Interviewer: The target is acetylglutamate kinase from Actinomycetota: MIVIKYGGNALPNVDSNDPVLEAIADAFLDGEQIVLVHGGGPQIDKALEEKNLVSEKIAGYRVTDSQVFEVVQSVLSGTVLRSIVNYLIGSEVNAVGLSAADGGLIRAEKFKPVVDGKQVDIGFVGQVAEVNPMILESLITEGYLPVISPVATDADGVGFNINADLVAGAIGGALRADCVIFLTDVDGIYRNWPDETSHIDEITIDELKQIAPSFSEGMIPKVAAAINAIDSGAFAVRITNGTDLAAVLDALDDQGGTLVSA

The starting binder is a nanobody, numbered sequentially along its chain: QVQLVESGGGLVQAGGSLRLSCAASGLTIKSYPLGWFRQAPGKEREFVAAISRGGNTLYADSVKGRFTISRDNSKNTQYLQMNSLKPEDTAVYYCAAARRFSRRGLRNADYWGQGTQVTVSS

A model of the two together, with the target as the first chain:
């Protein structure tokens, strides 16, 4: 079984033919067990702009007050999730759309990053406190493809937006996924960006951790996501270019990109 | 009984163009991913191009930008337009219809044509 983090691309509509979702649909129909976790940054930015809502960023995090969170949740669990599920249903896939809160899948806790030695309150932004994968296990066993929005709830019922890569890694860990595939804007992890010959084809988690401090700023989040997924229990991570259909098809055939093994 | 029949092959000078056709009978191509493979003497069969049911295309790096795959569901036919041909493109070209638009599904396609020879002279 695999977990796929899908996002950053223009969303499909019923009149468009998304090549990546078509490939995922065919992999599922060929018997692959799949959980799909999606993002929605560009769609959130557009919706906030249309509502004339201003959101600050502190150290790369979107400060998310209650008005911003209402838009974030509606875009992720409404607009984005529905678009993906509708596309997959139209492709004869038994897709089921959930938030990360549904069925107690992920319990969130408030995330307070440390900036300049001080904890900063960035609002309704969370992190993963606990994963209870039983709802996903049940859906997978019955032949469904779960599609998960990265919005979860804390013990008090307060909703939080969680980084989609962290949600995908946590789910992949709890399910003991054979691979968590991160569809990104690059062909994988590079030892010395921008040197194309420094592309890493395969690396163990221990080797990756040893060289992690040497990566460029653009590689750091990808390296961190891979480490988090494997430390959470996934057997492998693959990072590849989600804007390149050939790369996506290779990843679904257990090839290409960068493979990080436990 | 399913048949895929290739046509349009032949001899062409380097830099020239050919258009291959693959007509299907006994199946409706609308429901199938379609592809082209080629095999030069003494070499393994290699992937050339594919087109999904929805029209998304995939090309081998060696032909990208020069070859264009297309389908006409109303004529139950697929095409491979080959431009800027090179001697290295000399091979028998096979069309295929697969169940799934995947690397494995295309390589192990359910239906294959008999092949058409393309020869590119220098």
């Amino acid at each position: 079984m695999i977990v796929i983090k899908y996002g950053g691309n223009a969303l499909p509509n019923v009149d468009s033919n998304d090549p990546v979702l078509e490939a995922i649909a065919d992999a599922f129909l060929d018997g692959e067990q799949i959980v799909l976790v999606h993002g929605g940054g560009p769609q959130i930015d557009k919706a906030l702009e249309e509502k004339n809502l201003v959101s600050e960023k502190i150290a790369g995090y979107r400060v998310t007050d209650s008005q911003v969170f209402e838009v974030v949740q509606s875009v992720l669990s409404g607009t984005v999730l529905r678009s993906i599920v509708n596309y997959l249903i139209g492709s004869e896939v038994n897709a089921v759309g959930l938030s990360a809160a549904d069925g107690g899948l992920i319990r969130a806790e408030k995330f307070k990053p440390v900036v300049d030695g001080k904890q900063v309150d960035i609002g309704f932004v969370g992190q993963v406190a606990e994963v209870n994968p039983m709802i996903l296990e049940s859906l997978i066993t019955e032949g469904y493809l779960p599609v998960i929005s990265p919005v979860a709830t804390d013990a008090d019922g307060v909703g939080f937006n969680i980084n989609a890569d962290l949600v995908a890694g946590a789910i992949g860990g709890a399910l003991r996924a054979d691979c968590v595939i991160f569809l990104t804007d690059v062909d994988g992890i590079y030892r010395n960006w921008p040197d194309e010959t420094s592309h890493i084809d395969e690396i163990t988690i221990d080797e990756l951790k040893q060289i992690a401090p040497s990566f460029s700023e653009g590689m750091i989040p990808k390296v961190a996501a891979a480490i988090n997924a494997i430390d959470s229990g996934a057997f492998a991570v693959r990072i590849t270019n989600g804007t390149d259909l050939a790369a996506v098809l290779d990843a679904l055939d257990d090839q290409g990109g960068t493979l990080v093994s436990a | 009984q399913v048949q895929l029949v290739e046509s349009g092959g032949g001899l062409v000078q380097a830099g020239g163009s050919l258009r291959l056709s693959c007509a299907a009978s006994g199946l409706t191509i609308k429901s199938y991913p379609l592809g082209w493979f080629r095999q030069a003497p003494g070499k393994e069969r290699e992937f050339v191009a594919a087109i999904s049911r929805g029209g998304n295309t995939l090309y081998a790096d060696s032909v990208k930008g020069r070859f264009t795959i297309s389908r006409d569901n109303s004529k139950n036919t697929q095409y491979l337009q080959m431009n800027s041909l090179k001697p290295e493109d000399t091979a028998v070209y096979y069309c295929a219809a697969a169940r799934r638009f995947s690397r494995r599904g295309l390589r192990n396609a359910d239906y294959w044509g008999q092949g058409t020879q393309v020869t590119v002279s220098s």

Designer: Every structure and every effect on binding here comes from a prediction model, and none is measured.

Interviewer: The first variant is L58V, in CDR2, where the binder's leucine rests against the target's A246 and L249. My colleague expects it to bind more poorly than the starting design. Do the predictions agree?

Designer: No, it is predicted to bind more strongly, and it becomes the template, the design that further swaps are built on and compared with. Valine touches the same residues, so the contacts don't explain the gain. A shorter, branched side chain may simply sit more easily on this hydrophobic patch.

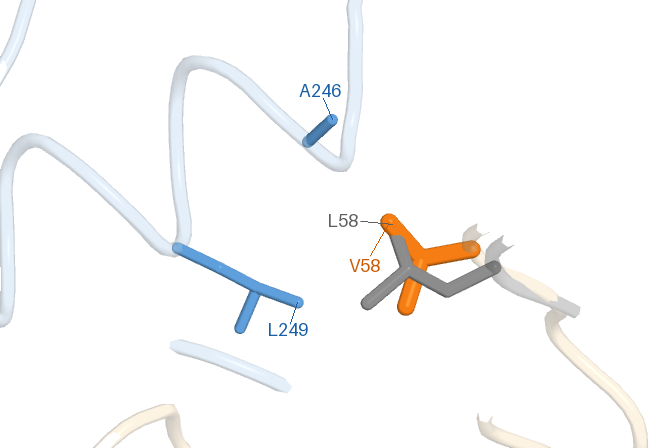
L58V beside the target's A246 and L249, with the old side chain gray, the new one orange and target residues blue. In every panel, a dashed line is a polar contact in that particular model; only those that persist from model to model count as bonds in the text.

Interviewer: In CDR3, F101 lies against the target's L245 and L249, and its backbone hydrogen-bonds to D26. Is F101Y predicted to bind more tightly than the template?

Designer: No, far less tightly, and the model cannot place the binder with confidence. Tyrosine adds only a hydroxyl, so I suspect there is no room or no polar partner for it among those leucines.

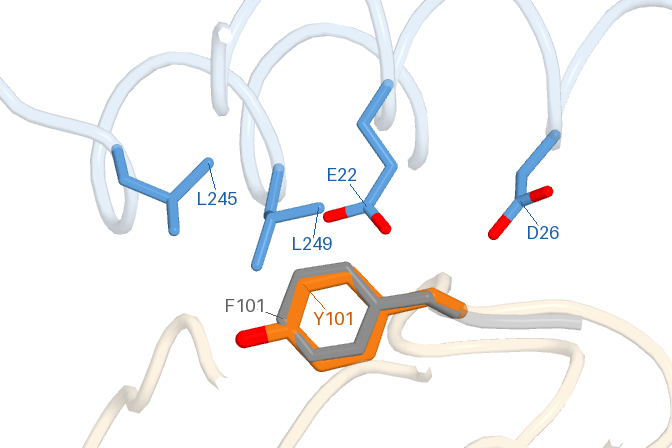
F101Y with the target's E22, D26, L245 and L249.

Interviewer: In the template, R107 of CDR3 forms a salt bridge with the target's D253. Is R107K expected to keep, gain or lose binding?

Designer: It is likely to keep it, and the template stays unchanged. Lysine makes no lasting contact with the target, which suggests that this particular bridge is dispensable, at least while a positive charge remains near the acidic surface.

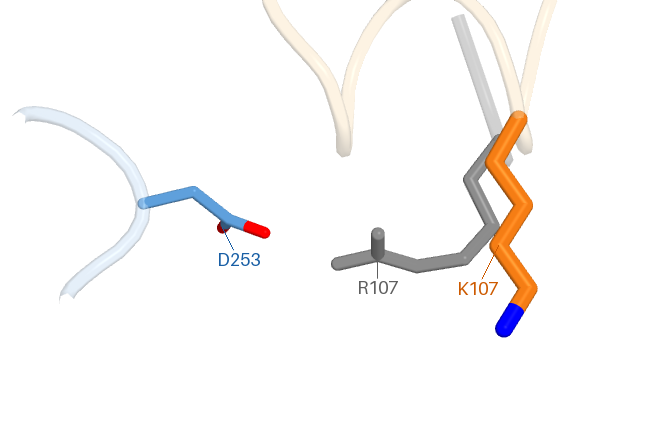
R107K with the target's D253.

Interviewer: Back to F101, with its ring on the target's L245 and L249 and its backbone bond to D26. Should F101L be avoided?

Designer: Yes, predicted binding drops sharply. Leucine still meets L249 but loses L245 and the D26 bond. Its neighbors rearrange too: the binder's R100 leaves L29, gaining salt bridges to D30 and D253 and a bond to the L252 backbone, while R103 no longer lies against L249 and D253. The phenyl ring probably braces the loop in a way that a smaller hydrophobic group cannot.

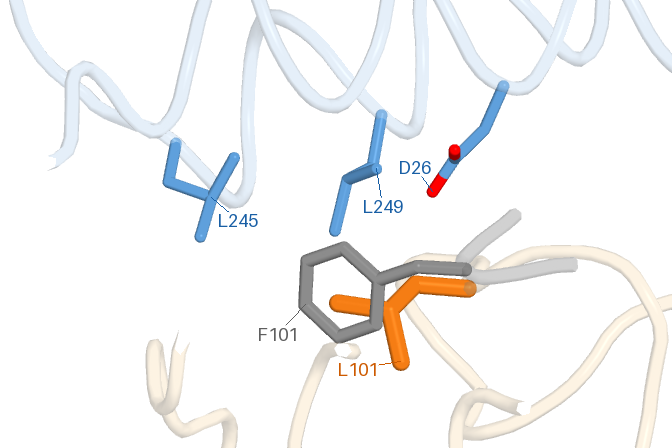
F101L with the target's D26, L245 and L249.

Interviewer: G54 in CDR2 hydrogen-bonds through its backbone to the target's N17 and E22. My colleague thinks G54D will weaken binding. What is the prediction?

Designer: It comes out stronger, so G54D joins L58V in the template. Aspartate keeps the backbone bond to E22 and leans against that residue, although the N17 bond is absent in this model. Bringing like charges together would normally be costly. Perhaps the added contact, or a loop made stiffer by replacing glycine, outweighs that.

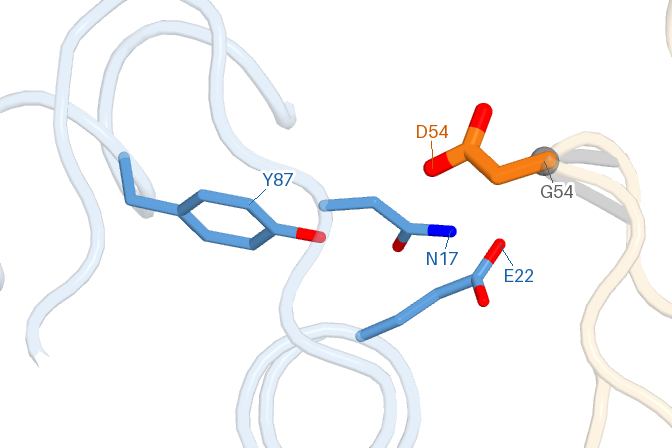
G54D with the target's N17, E22 and Y87.

Interviewer: Does R107H, replacing the binder arginine that pairs with the target's D253, bind more tightly in the model?

Designer: No, less tightly. Histidine has no stable contact with the target, but neither does lysine, which is tolerated. The likely difference is charge, since histidine is mostly neutral at physiological pH.

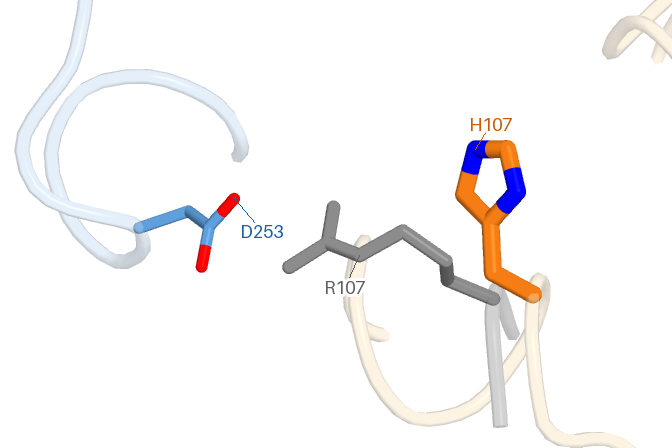
R107H with the target's D253.

Interviewer: R104 in CDR3 only grazes the target's D30 and D253. Would you expect R104D to keep, gain or lose binding?

Designer: It is likely to lose a great deal. The aspartate sits against D253, putting a negative charge where a positive one faced the target's acids. Repulsion is the natural reading, and it suggests that even a residue on the fringe of the interface can matter.

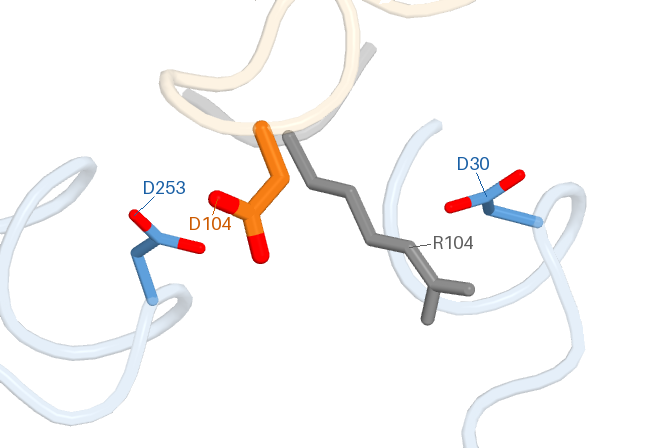
R104D with the target's D30 and D253.

Interviewer: And should R104K be avoided, at that same light contact with D30 and D253?

Designer: Not necessarily; it is predicted to be neutral, and the template keeps arginine. Lysine brushes the same target residues just as lightly. That fits a position where the sign of the charge matters more than the group carrying it.

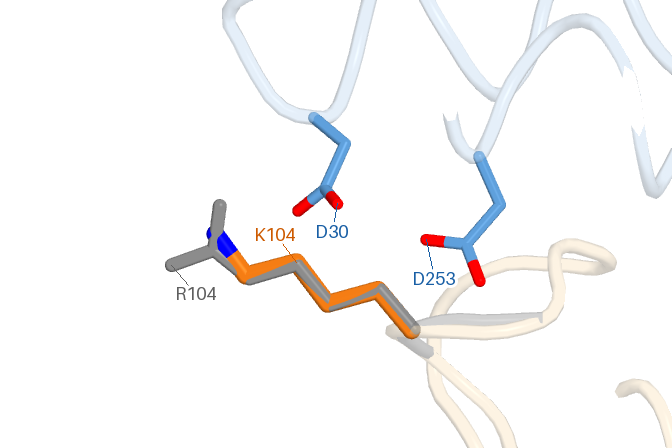
R104K with the target's D30 and D253.

Interviewer: The template's D54 leans on the target's E22 and bonds to it through the backbone. Is my colleague right to expect poorer binding from D54T?

Designer: No, predicted binding is comparable, and D54 stays. Threonine also rests on E22, and it hydrogen-bonds to both N17 and E22. Since a neutral residue does as well, the gain over glycine probably comes from having a small polar side chain here, whether or not it is charged.

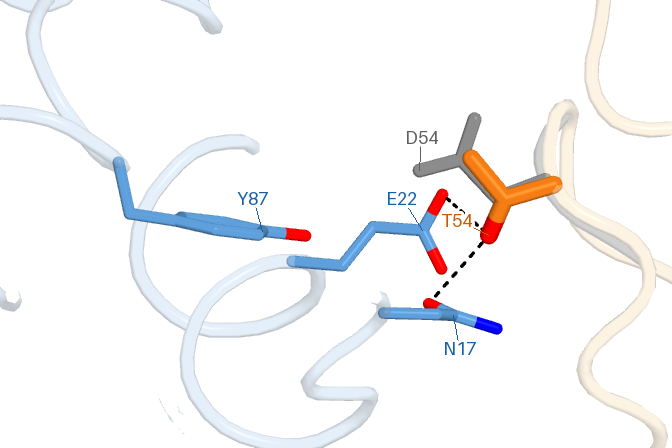
D54T with the target's N17, E22 and Y87.

Interviewer: R100 in CDR3 lies along the target's D26, L29 and D30 and hydrogen-bonds to the L29 backbone. Is R100F predicted to bind more tightly?

Designer: Yes, more tightly, and the template now carries L58V+G54D+R100F. Phenylalanine covers the same residues without the hydrogen bond. Despite the acids nearby, the arginine has no salt bridge in the previous template, so this position seems to serve mainly for packing. A flat, rigid ring may do that better against this stretch of helix.

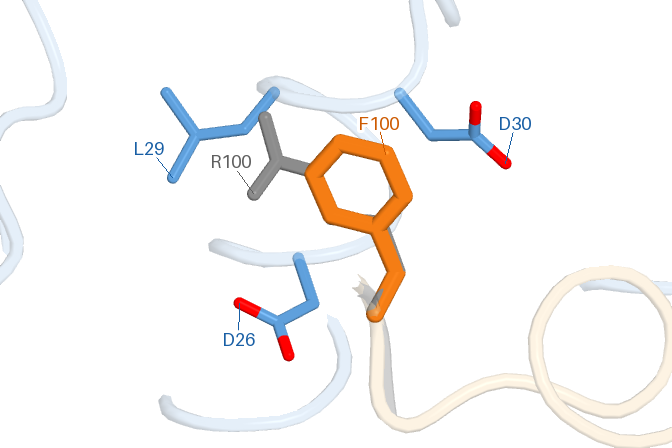
R100F with the target's D26, L29 and D30.

Interviewer: R107 still pairs with the target's D253. Is R107N expected to keep, gain or lose binding?

Designer: It is likely to lose heavily. The binder shifts on the target, and the asparagine's backbone bonds to E92, away from the original partner. A short, neutral side chain may no longer hold this part of the loop toward the acidic patch.

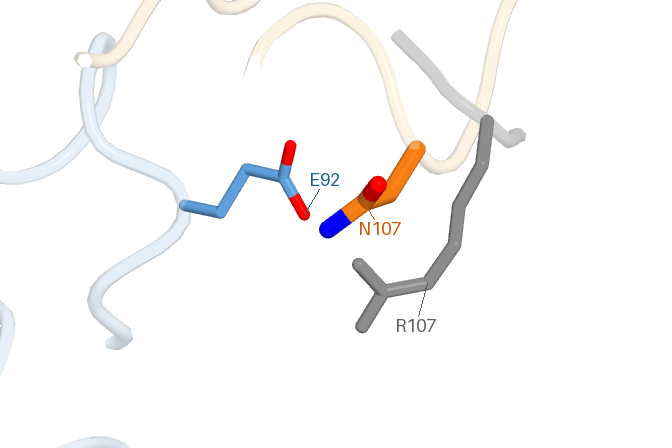
R107N with the target's E92, the old binder overlaid on the new pose.

Interviewer: The binder's F100 covers the target's D26, L29 and D30. Should F100Y be avoided?

Designer: Not necessarily; the prediction is about level, so F100 remains. Tyrosine keeps the packing and restores a hydrogen bond to the L29 backbone, with no clear benefit. The ring seems to be what counts, and this position accepts a hydroxyl where 101 does not.

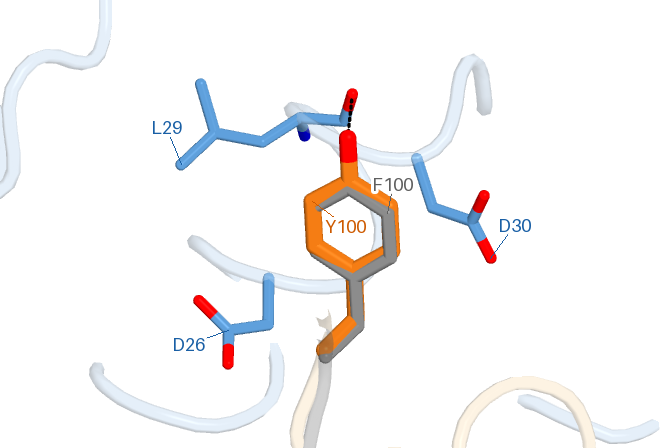
F100Y with the target's D26, L29 and D30.

Interviewer: R103 in CDR3 lies across the target's L249, D250 and D253, forms a salt bridge with D250 and hydrogen-bonds to the A246 backbone. My colleague expects R103Y to bind more poorly. Is that so?

Designer: Yes, the predictions side with your colleague, by a wide margin. No reliable binding arrangement emerges, so there are no new contacts to interpret. Tyrosine cannot form the salt bridge, and presumably cannot match arginine's combination of reach and hydrogen bonding.

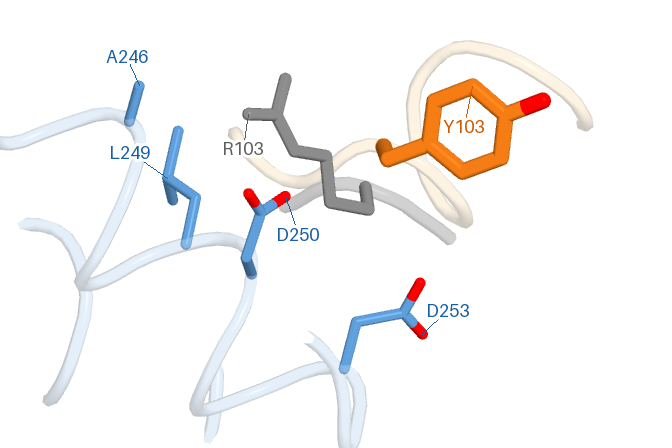
R103Y, overlaid on the earlier design's pose, with the target's A246, L249, D250 and D253.

Interviewer: Does R103F, replacing that same arginine with its links to D250 and A246, bind more tightly in the model?

Designer: No, far less tightly. The ring still lies on the target's L249, D250 and D253, but the salt bridge and the hydrogen bond are gone. Together with tyrosine, this suggests that packing alone is not enough here.

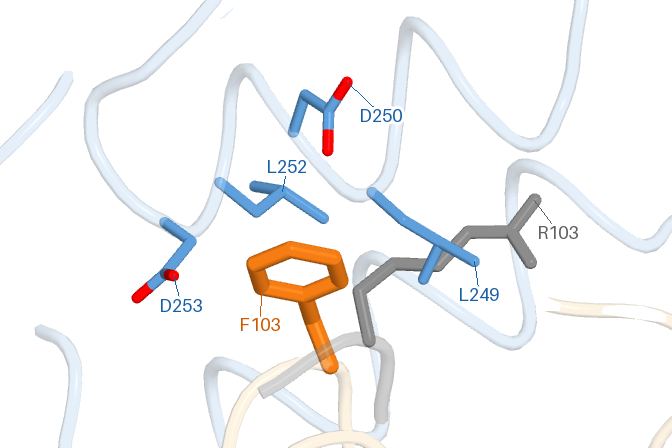
R103F with the target's L249, D250, L252 and D253, the old binder overlaid on the new pose.

Interviewer: What about R107S, again at the binder's salt bridge to D253? Is it expected to keep, gain or lose binding?

Designer: It is likely to lose a lot, and the model finds no convincing placement. Histidine, asparagine and serine all fall short while lysine holds level, so this position appears to need a long, positively charged side chain.

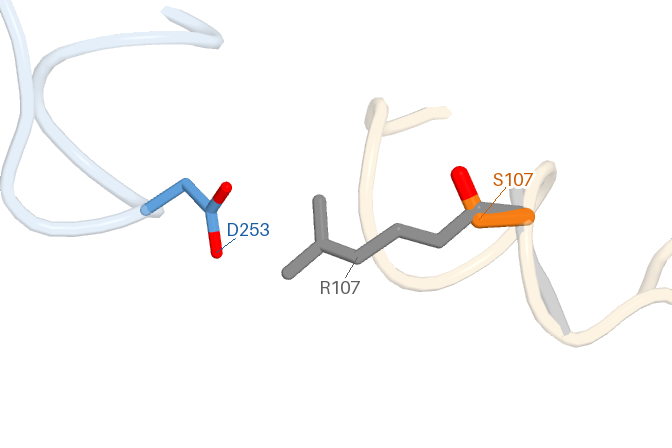
R107S, overlaid on the earlier design's pose, with the target's D253.

Interviewer: Should F100M be avoided, given the binder's ring on D26, L29 and D30?

Designer: Yes, predicted binding drops. Methionine reaches the same target residues, so the contacts alone don't account for it. It is flexible, as arginine is, and may make a less snug cover than either aromatic ring.

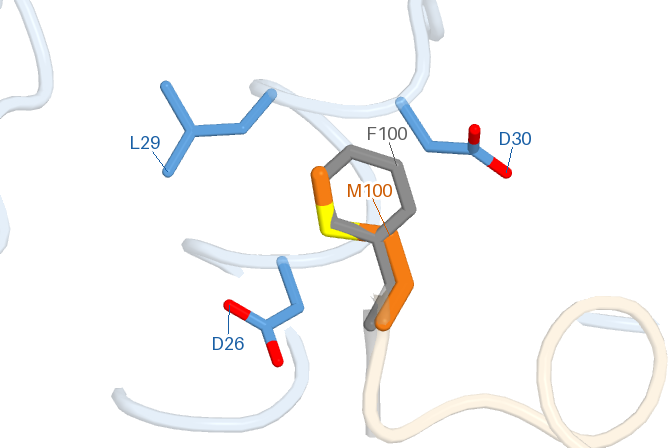
F100M with the target's D26, L29 and D30.

Interviewer: Which design comes out best overall?

Designer: L58V+G54D+R100F, which has a confidently modelled interface and is predicted to bind far better than the starting nanobody.

Its sequence is: QVQLVESGGGLVQAGGSLRLSCAASGLTIKSYPLGWFRQAPGKEREFVAAISRDGNTVYADSVKGRFTISRDNSKNTQYLQMNSLKPEDTAVYYCAAARFFSRRGLRNADYWGQGTQVTVSS

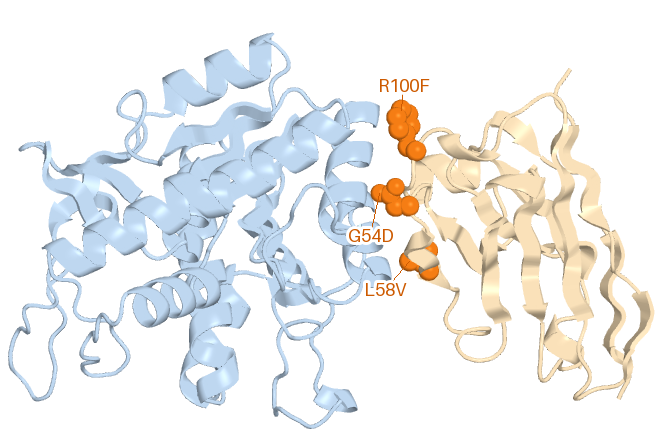
The whole final complex, with the target pale blue, the binder pale orange and the side chains that differ from the start as orange spheres.

Interviewer: So what does this target want from a binder?

Designer: The predictions favor hydrophobic packing on its helices, with positive charge facing the acids around D250 and D253. In CDR3, that means phenylalanine at 101 against the target's L245 and L249, phenylalanine or tyrosine at 100 over D26, L29 and D30, and arginine at 103 to link D250 and the A246 backbone. Positions 104 and 107 each accept arginine or lysine.

In CDR2, they favor valine over leucine at 58, and aspartate or threonine over glycine at 54, beside the target's E22. The binder's S52, R53 and N56 supply polar contacts to N17, E22 and D26, though no variant tests them.

They disfavor tyrosine or leucine at 101, aromatic rings at 103, aspartate at 104 and uncharged residues at 107. At 100, both flexible side chains, arginine and methionine, fall behind the rings.